# Reading a nanobody interface on a DUF982 protein

The nanobody covers a patch of helices and adjoining loops on a DUF982 domain-containing protein from Mesorhizobium, where hydrophobic side chains lie among polar and charged ones. All structures and outcomes here are computed predictions, and none has been tested in the laboratory.

Target sequence: MILSDFEFLAPENLALCQRVFDQVCADADIDRASIEAEQIAAAVLNVFQLLPGATETELLASIRDRRDASHKRTG

Starting nanobody: EVQLVESGGGLVQPGGSLRLSCAASGFPFYRYIFSWVRQAPGKGLEWIGTIGVFGSTSYNPSLKSLVTISRDNSKNTLYLQMNSLRAEDTATYYCAARPPGVPPSVHYAEYYWGQGTTVTVSS

Predicted structure:
């Protein structure tokens, strides 16, 4: 059985995810073409699919919280 | 079934331009990172450039002024625009797809690859 419901993301939702991605990269001075940025892009899409009703602000906050937790592990 | 199908190759005169397409199916295109790679006759693979999930591009510095990569998520299609073509641009051109977070140079076996489209630049 193919899990086809995630094969497409509506353009407005993709644009919302892109804006969150851009803000996270800008805030952290991360090159959007870098490997780190690729991981952020994946995280934004994954969190959005877990929280599909999330606003741009809510999604951004969730990504920031996840990144803060990750920084504590790198010490 | 995952497929990447390149098209748009052919014979072109020096100084000309060409746009290649890579049509994708069988996977969620919008989540993937795409690269264009070429192989000239008798040579190894040469990386042309990569486009990220949200459209950020990086290019081989020696080709940067001659090529542009774009993607159209509504058509599940990746593009390579090439300008000012020369004989040394004669090659088979491949598109490749990988999920985010996979290092681009470490696990080529985890990439999806097209069959290639051949570009010949000749008078």
């Amino acid at each position: 059985m193919i899990l086809s419901d995630f094969e497409f993301l509506a353009p407005e939702n993709l644009a919302l995810c892109q804006r969150v991605f851009d803000q996270v990269c800008a805030d952290a001075d991360i090159d959007r073409a870098s490997i780190e940025a690729e991981q952020i892009a994946a995280a934004v899409l994954n969190v959005f699919q877990l929280l599909p009703g999330a606003t741009e602000t809510e999604l951004l906050a969730s990504i920031r919280d996840r990144r803060d937790a990750s920084h504590k592990r790198t010490g | 079934e995952v497929q990447l199908v390149e098209s748009g190759g052919g014979l072109v005169q020096p100084g000309g331009s060409l746009r290649l397409s890579c049509a994708a199916s069988g996977f969620p295109f919008y989540r993937y990172i795409f690269s264009w790679v070429r192989q000239a006759p008798g040579k190894g693979l040469e990386w042309i450039g990569t486009i990220g999930v949200f459209g950020s591009t990086s290019y081989n510095p020696s080709l940067k002024s001659l090529v542009t990569i774009s993607r159209d998520n509504s058509k599940n299609t990746l593009y390579l625009q090439m300008n000012s073509l020369r004989a040394e641009d004669t090659a088979t051109y491949y598109c490749a797809a990988r999920p985010p977070g996979v290092p681009p140079s470490v696990h080529y076996a985890e990439y999806y690859w097209g069959q290639g489209t051949t570009v010949t630049v000749s008078s």

Numbering runs sequentially along each chain, not by an antibody scheme. Each design is made from and compared with the baseline, the best design so far.

## Ser56 to Thr

Binder Ser56, in CDR2, rests against target Arg32 and Ala33. What does Ser56 to Thr do?

It is predicted to be tolerated, without gain, so the baseline stays. Thr56 touches only target Arg32, suggesting that the Ala33 contact matters little.

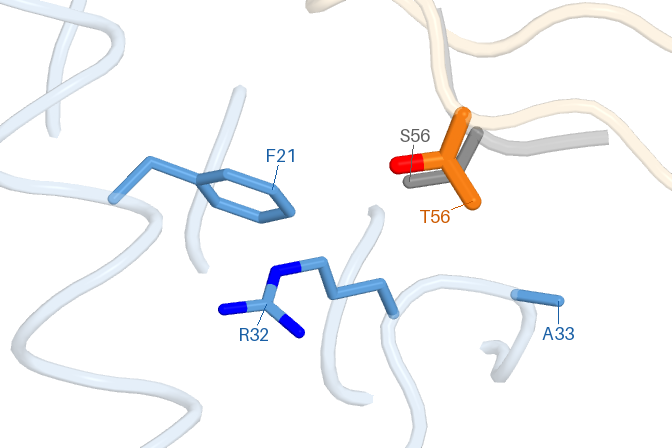
Ser56 to Thr, with the old side chain gray, the new one orange, and target Phe21, Arg32 and Ala33 blue. Dashes in these pictures mark polar contacts in a single prediction; the text follows the consensus of the predictions, so the two can differ.

## Phe54 to Val and Arg98 to His

Binder Phe54, in CDR2, nestles among target Leu14, Cys17, Gln18, Phe21, Ala41 and Leu45, while CDR3's Arg98 forms a salt bridge with target Glu38. What follows from Phe54 to Val with Arg98 to His?

The design is far inferior by the score and has no reliable pose. Lost packing, lost charge or both could be responsible.

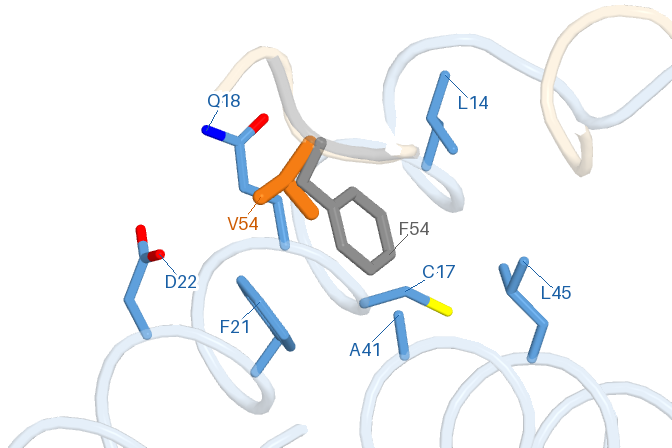
Phe54 to Val, overlaid on the baseline pose, near target Cys17, Phe21 and Leu45.

## Arg31 to Asn

Binder Arg31, in CDR1, lies against target Leu45 and hydrogen-bonds to Asn46 and Gln49. How does Arg31 to Asn fare?

It is predicted to impair binding severely, and the nanobody cannot be placed with confidence. Asparagine can form hydrogen bonds but is probably too short here.

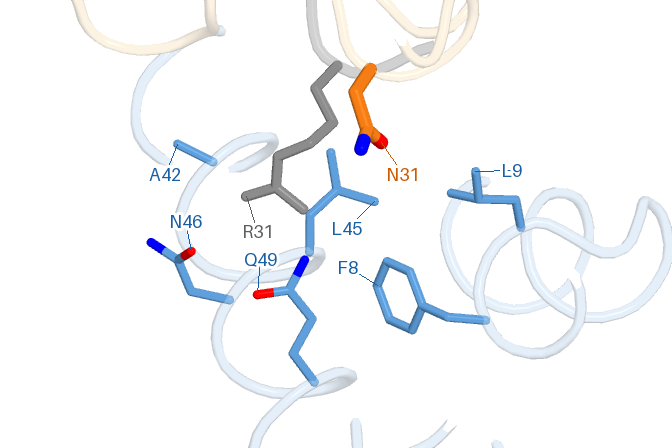
Arg31 to Asn beside target Leu45, Asn46 and Gln49.

## Tyr30 to Asp

Binder Tyr30, in CDR1, contacts the target's Phe6 to Leu9 loop and Leu45, hydrogen-bonding to the Phe6 backbone and Gln49. What happens with Tyr30 to Asp?

The modelled interaction gets far weaker, leaving the binding mode uncertain. A short acid probably suits this largely nonpolar site poorly.

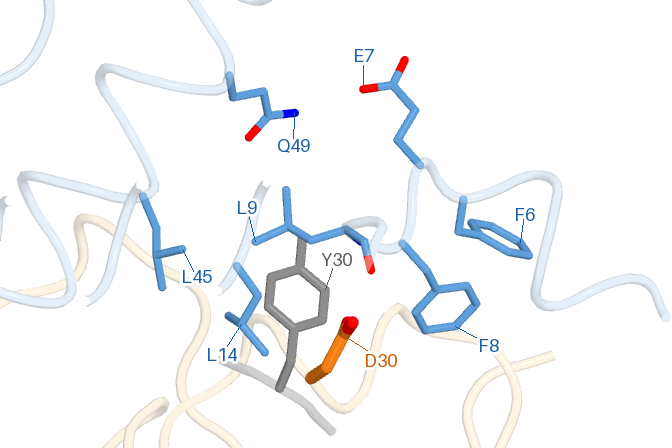
Tyr30 to Asp with target Phe6, Glu7, Phe8 and Leu9.

## Tyr30 to Gln and Phe54 to Leu

Binder Tyr30 meets the target's N-terminal loop, and binder Phe54 its helices. What comes of Tyr30 to Gln with Phe54 to Leu?

The pair is expected to reduce affinity sharply, and no dependable complex emerges. Both rings disappear together, so their contributions cannot be separated.

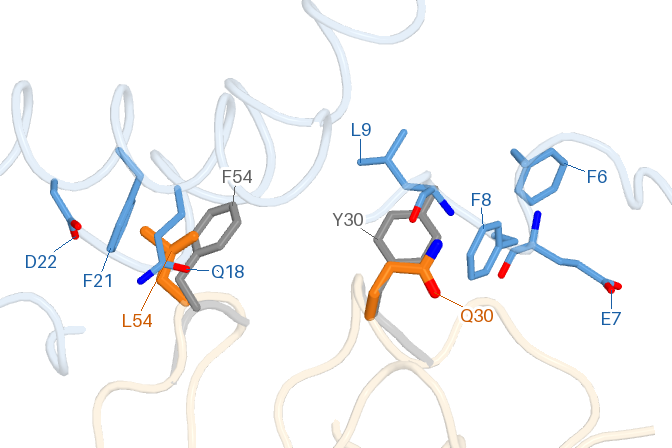
Tyr30 to Gln and Phe54 to Leu, overlaid on the baseline pose, with target Phe6, Leu9 and Phe21.

## Phe54 to Tyr

The binder's Phe54 ring sits among target Cys17, Phe21, Ala41 and their neighbors. What is the effect of Phe54 to Tyr?

It is predicted to be highly damaging, with no trustworthy pose. Only a hydroxyl is added, so the pocket may lack the room or a polar partner for it.

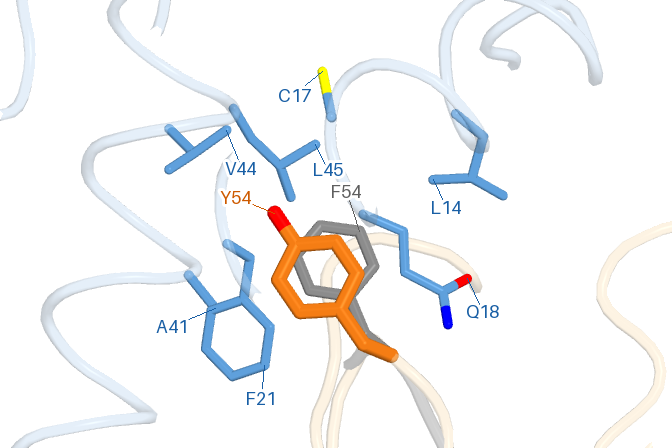
Phe54 to Tyr, overlaid on the baseline pose, among target Cys17, Phe21, Ala41 and Val44.

## Arg31 to Tyr

Binder Arg31 reaches target Leu45, Asn46 and Gln49. How does Arg31 to Tyr compare?

The modelled interaction is about unchanged, and the baseline keeps arginine. Tyr31 touches target Met1, Phe6, Ala42 and Leu45 and hydrogen-bonds to Asn46, while binder Phe54 loses target Leu14. Tyrosine seems to offer a similar mix of reach, packing and hydrogen bonding.

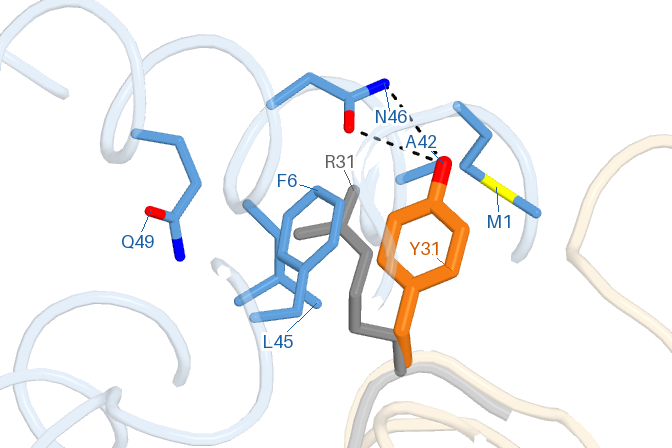
Arg31 to Tyr with target Met1, Phe6, Leu45 and Asn46.

## Phe54 to Thr

Binder Phe54 spans the target's helices from Leu14 to Leu45. What does Phe54 to Thr bring?

The design is far inferior by the score, and its placement is unresolved. Small, polar threonine likely leaves the hydrophobic pocket unfilled.

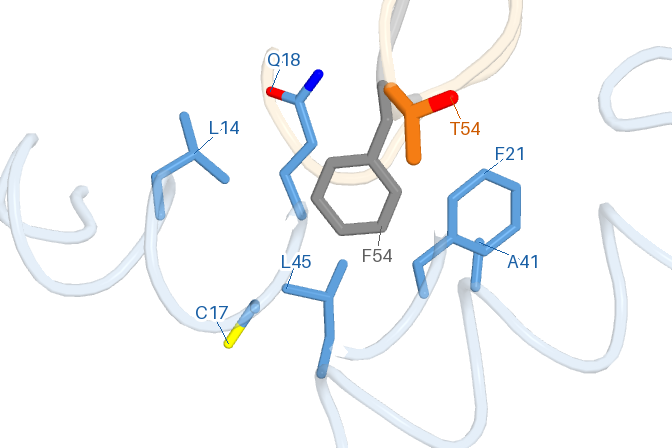
Phe54 to Thr, overlaid on the baseline pose, near target Leu14, Phe21 and Leu45.

## Arg31 to Glu

Binder Arg31 donates hydrogen bonds to target Asn46 and Gln49. What happens when Arg31 to Glu reverses its charge?

This is expected to reduce affinity greatly, and no convincing pose appears. Glutamate is shorter and cannot normally donate hydrogen bonds, which may explain the loss.

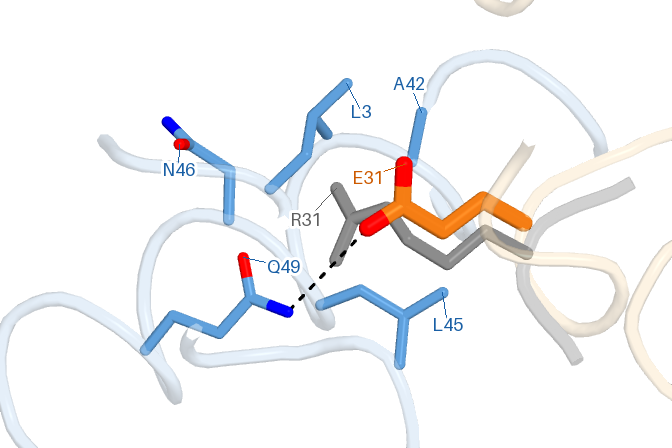
Arg31 to Glu near target Leu45, Asn46 and Gln49.

## Arg98 to Lys

Binder Arg98 pairs with target Glu38. How does Arg98 to Lys, which keeps the charge, perform?

The modelled interaction gets weaker. Lys98 makes no consistent target contact. Binder Tyr30 shifts its backbone hydrogen bond from target Phe6 to Glu7 and loses Phe8, and binder Phe54 loses target Leu14. The salt bridge apparently needs arginine's longer reach or forked tip.

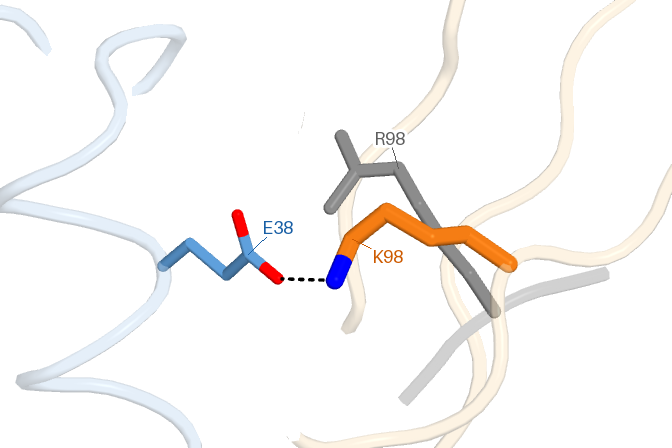
Arg98 to Lys with target Glu38.

## Ile33 to Lys

Binder Ile33, in CDR1, leans on target Glu38. What results from Ile33 to Lys?

It is predicted to impair binding heavily, with no reliable arrangement of the chains. Despite the nearby acid, a long, positive side chain may crowd a site already served by binder Arg98.

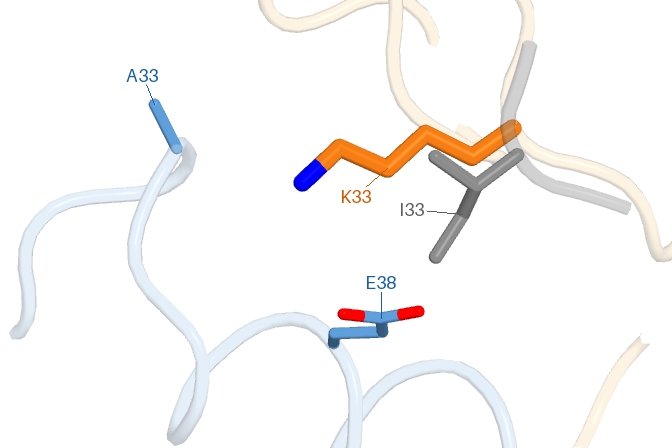
Ile33 to Lys beside target Ala33 and Glu38.

## Arg31 to Leu

Binder Arg31 combines packing against target Leu45 with bonds to Asn46 and Gln49. Where does Arg31 to Leu leave the design?

It ends up far inferior by the score, its pose uncertain. Hydrophobicity without reach or hydrogen bonding appears insufficient.

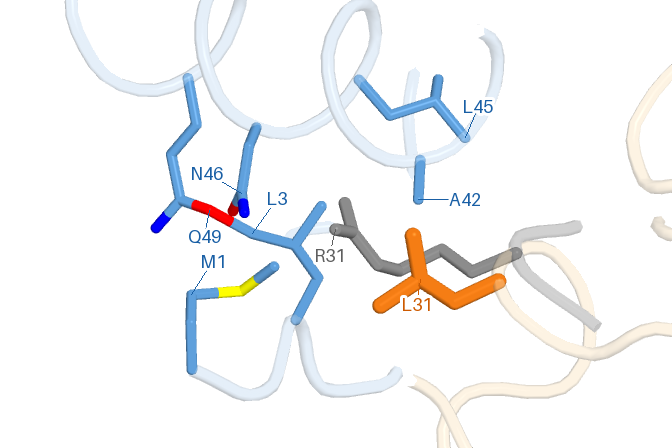
Arg31 to Leu with target Ala42, Leu45, Asn46 and Gln49.

## Phe54 to Leu and Arg98 to Tyr

Binder Phe54 fills the pocket by target Phe21, and binder Arg98 engages target Glu38. What do Phe54 to Leu and Arg98 to Tyr do together?

They are predicted to be very damaging, and the complex is poorly defined. Either the smaller pocket residue or the missing charge could account for this.

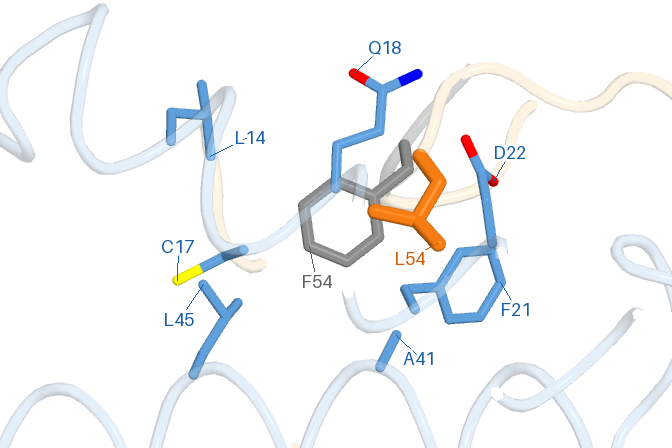
Phe54 to Leu, overlaid on the baseline pose, among target Cys17, Phe21 and Ala41.

## Ile33 to Val

Binder Ile33 contacts target Glu38. What follows from Ile33 to Val?

The replacement is predicted to improve binding and enters the baseline. Val33 still touches target Glu38, which gains a hydrogen bond from the backbone of binder Gly101. The smaller side chain may let CDR3 settle closer to the acid.

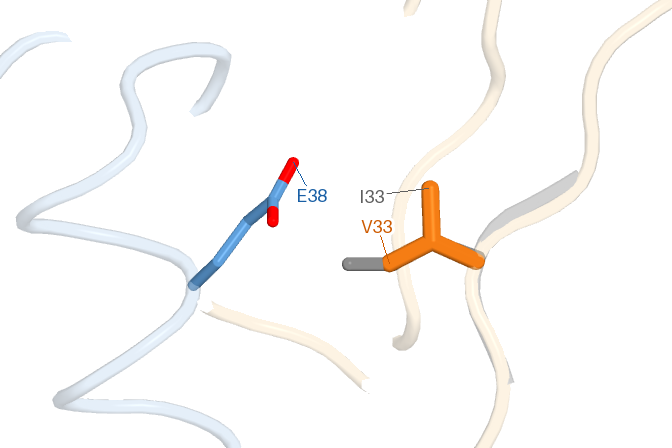
Ile33 to Val beside target Glu38.

## Pro99 to Lys and Pro103 to Ser

In the binder's CDR3, Pro99 has no persistent target contact and Pro103 only grazes target Ile35. How do Pro99 to Lys and Pro103 to Ser fare?

Together they are expected to enhance affinity, and both join Val33 in the baseline. Neither new residue adds a contact, but binder Arg31 gains a salt bridge with target Asp5. Removing prolines may let the loop adjust, though neither replacement can be credited alone.

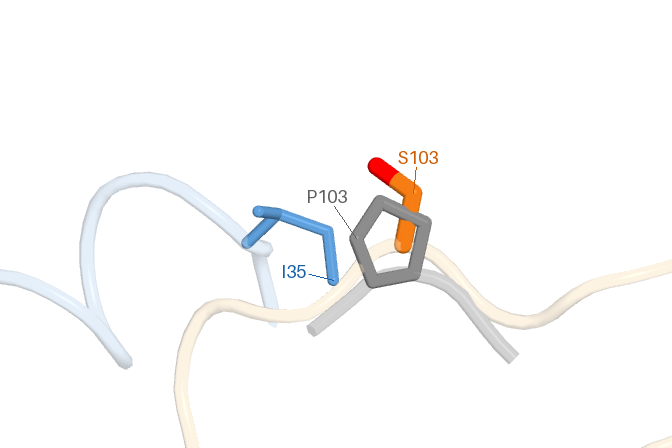
Pro103 to Ser near target Ile35.

## Tyr30 to Gly

Binder Tyr30 now touches target Phe6, Phe8, Leu9, Leu14 and Leu45, and bonds to the Phe6 backbone. What does Tyr30 to Gly do?

The modelled interaction gets much weaker. Gly30 merely brushes target Leu45. Binder Phe54 regains target Leu14, but binder Arg31 loses its salt bridge and binder Val53 loses target Ala41. The ring probably steadies neighboring contacts as well as making its own.

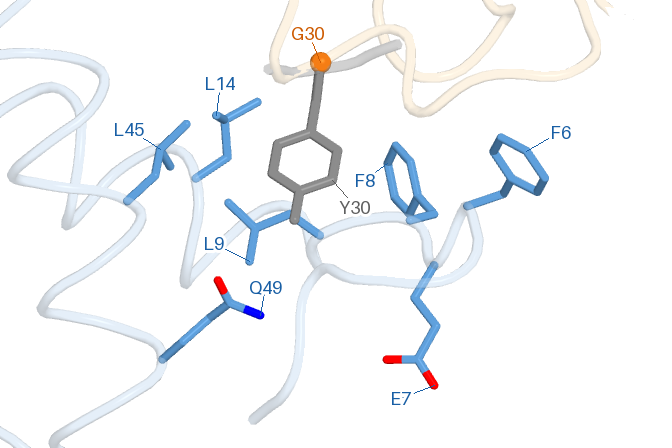
Tyr30 to Gly with target Phe6, Phe8, Leu9 and Leu45.

## Val102 to Thr

Binder Val102, in CDR3, skims target Ile35 and Glu38. What is the effect of Val102 to Thr?

The design is comparable by the score, so the baseline stands. Thr102 makes the same faint contacts, as might be expected of a similar shape at the interface's edge.

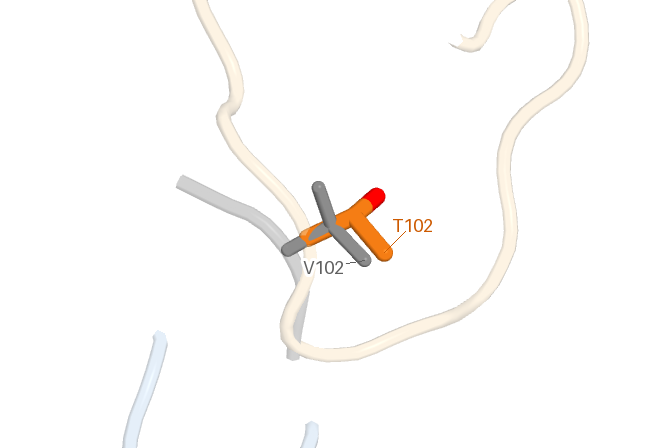
Val102 to Thr, with no target residue near enough to draw.

## Phe54 to Ser and Gly101 to Leu

Binder Phe54 contacts target Cys17, Gln18, Phe21, Ala41 and Leu45, while binder Gly101 bonds through its backbone to target Glu38. What comes of Phe54 to Ser with Gly101 to Leu?

The pair is predicted to impair binding severely, and no credible pose results. An emptied pocket and a crowded CDR3 are both plausible causes.

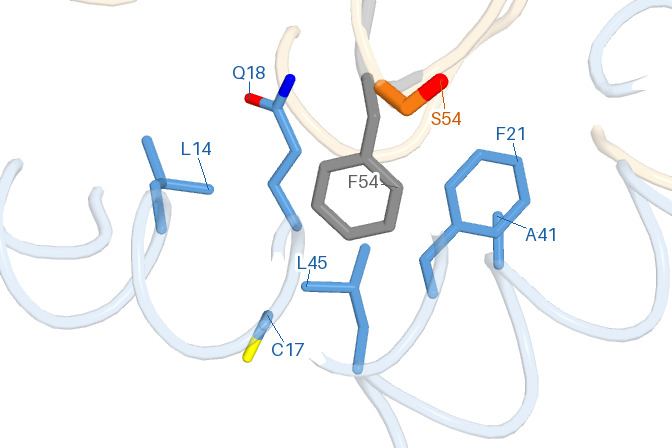
Phe54 to Ser, overlaid on the baseline pose, near target Cys17, Phe21 and Leu45.

## Gly101 to Asn and Val102 to Trp

Binder Gly101 hydrogen-bonds to target Glu38, and binder Val102 lightly meets target Ile35 and Glu38. How do Gly101 to Asn and Val102 to Trp perform?

They are predicted to be strongly damaging. Asn101 only grazes target Glu38, Gln39 and Ala42, without the backbone bond, and Trp102 finds no lasting contact. Losing glycine or adding bulk may distort the loop.

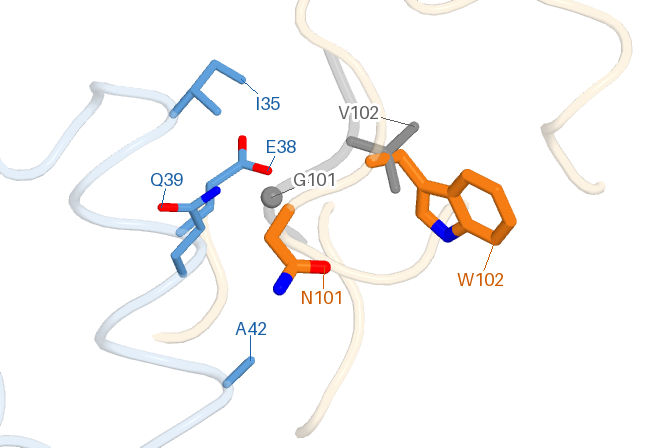
Gly101 to Asn and Val102 to Trp with target Ile35, Glu38, Gln39 and Ala42.

## The resulting design and the target's preferences

The best design carries Ile33 to Val, Pro99 to Lys and Pro103 to Ser. It is far superior to the start by the score, and its interface is predicted with moderate confidence.

Final nanobody: EVQLVESGGGLVQPGGSLRLSCAASGFPFYRYVFSWVRQAPGKGLEWIGTIGVFGSTSYNPSLKSLVTISRDNSKNTLYLQMNSLRAEDTATYYCAARKPGVSPSVHYAEYYWGQGTTVTVSS

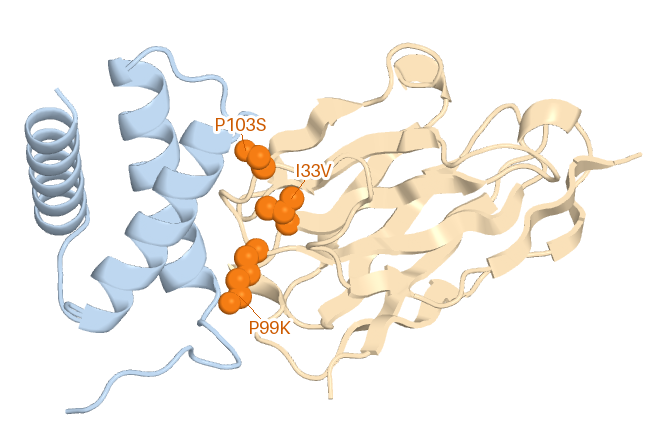
The final complex, with the target pale blue, the binder pale orange and the changed side chains as orange spheres.

The predictions favor two aromatic anchors on the binder: Tyr30 against the target's N-terminal loop, and Phe54 in the hydrophobic pocket between its helices. Binder position 31 appears to need a long side chain that both lies against target Leu45 and hydrogen-bonds to Asn46, as arginine and tyrosine do.

Around target Glu38, they favor a salt bridge from binder Arg98, a compact hydrophobic Val33 and the backbone bond from Gly101. Binder Lys99 and Ser103 are favored as a pair, while positions 56 and 102 accept threonine without gain.

The predictions argue against removing either anchor ring, adding even a hydroxyl to binder Phe54, placing asparagine, glutamate or leucine at 31, using lysine at 33 or 98, and enlarging 101 and 102 together.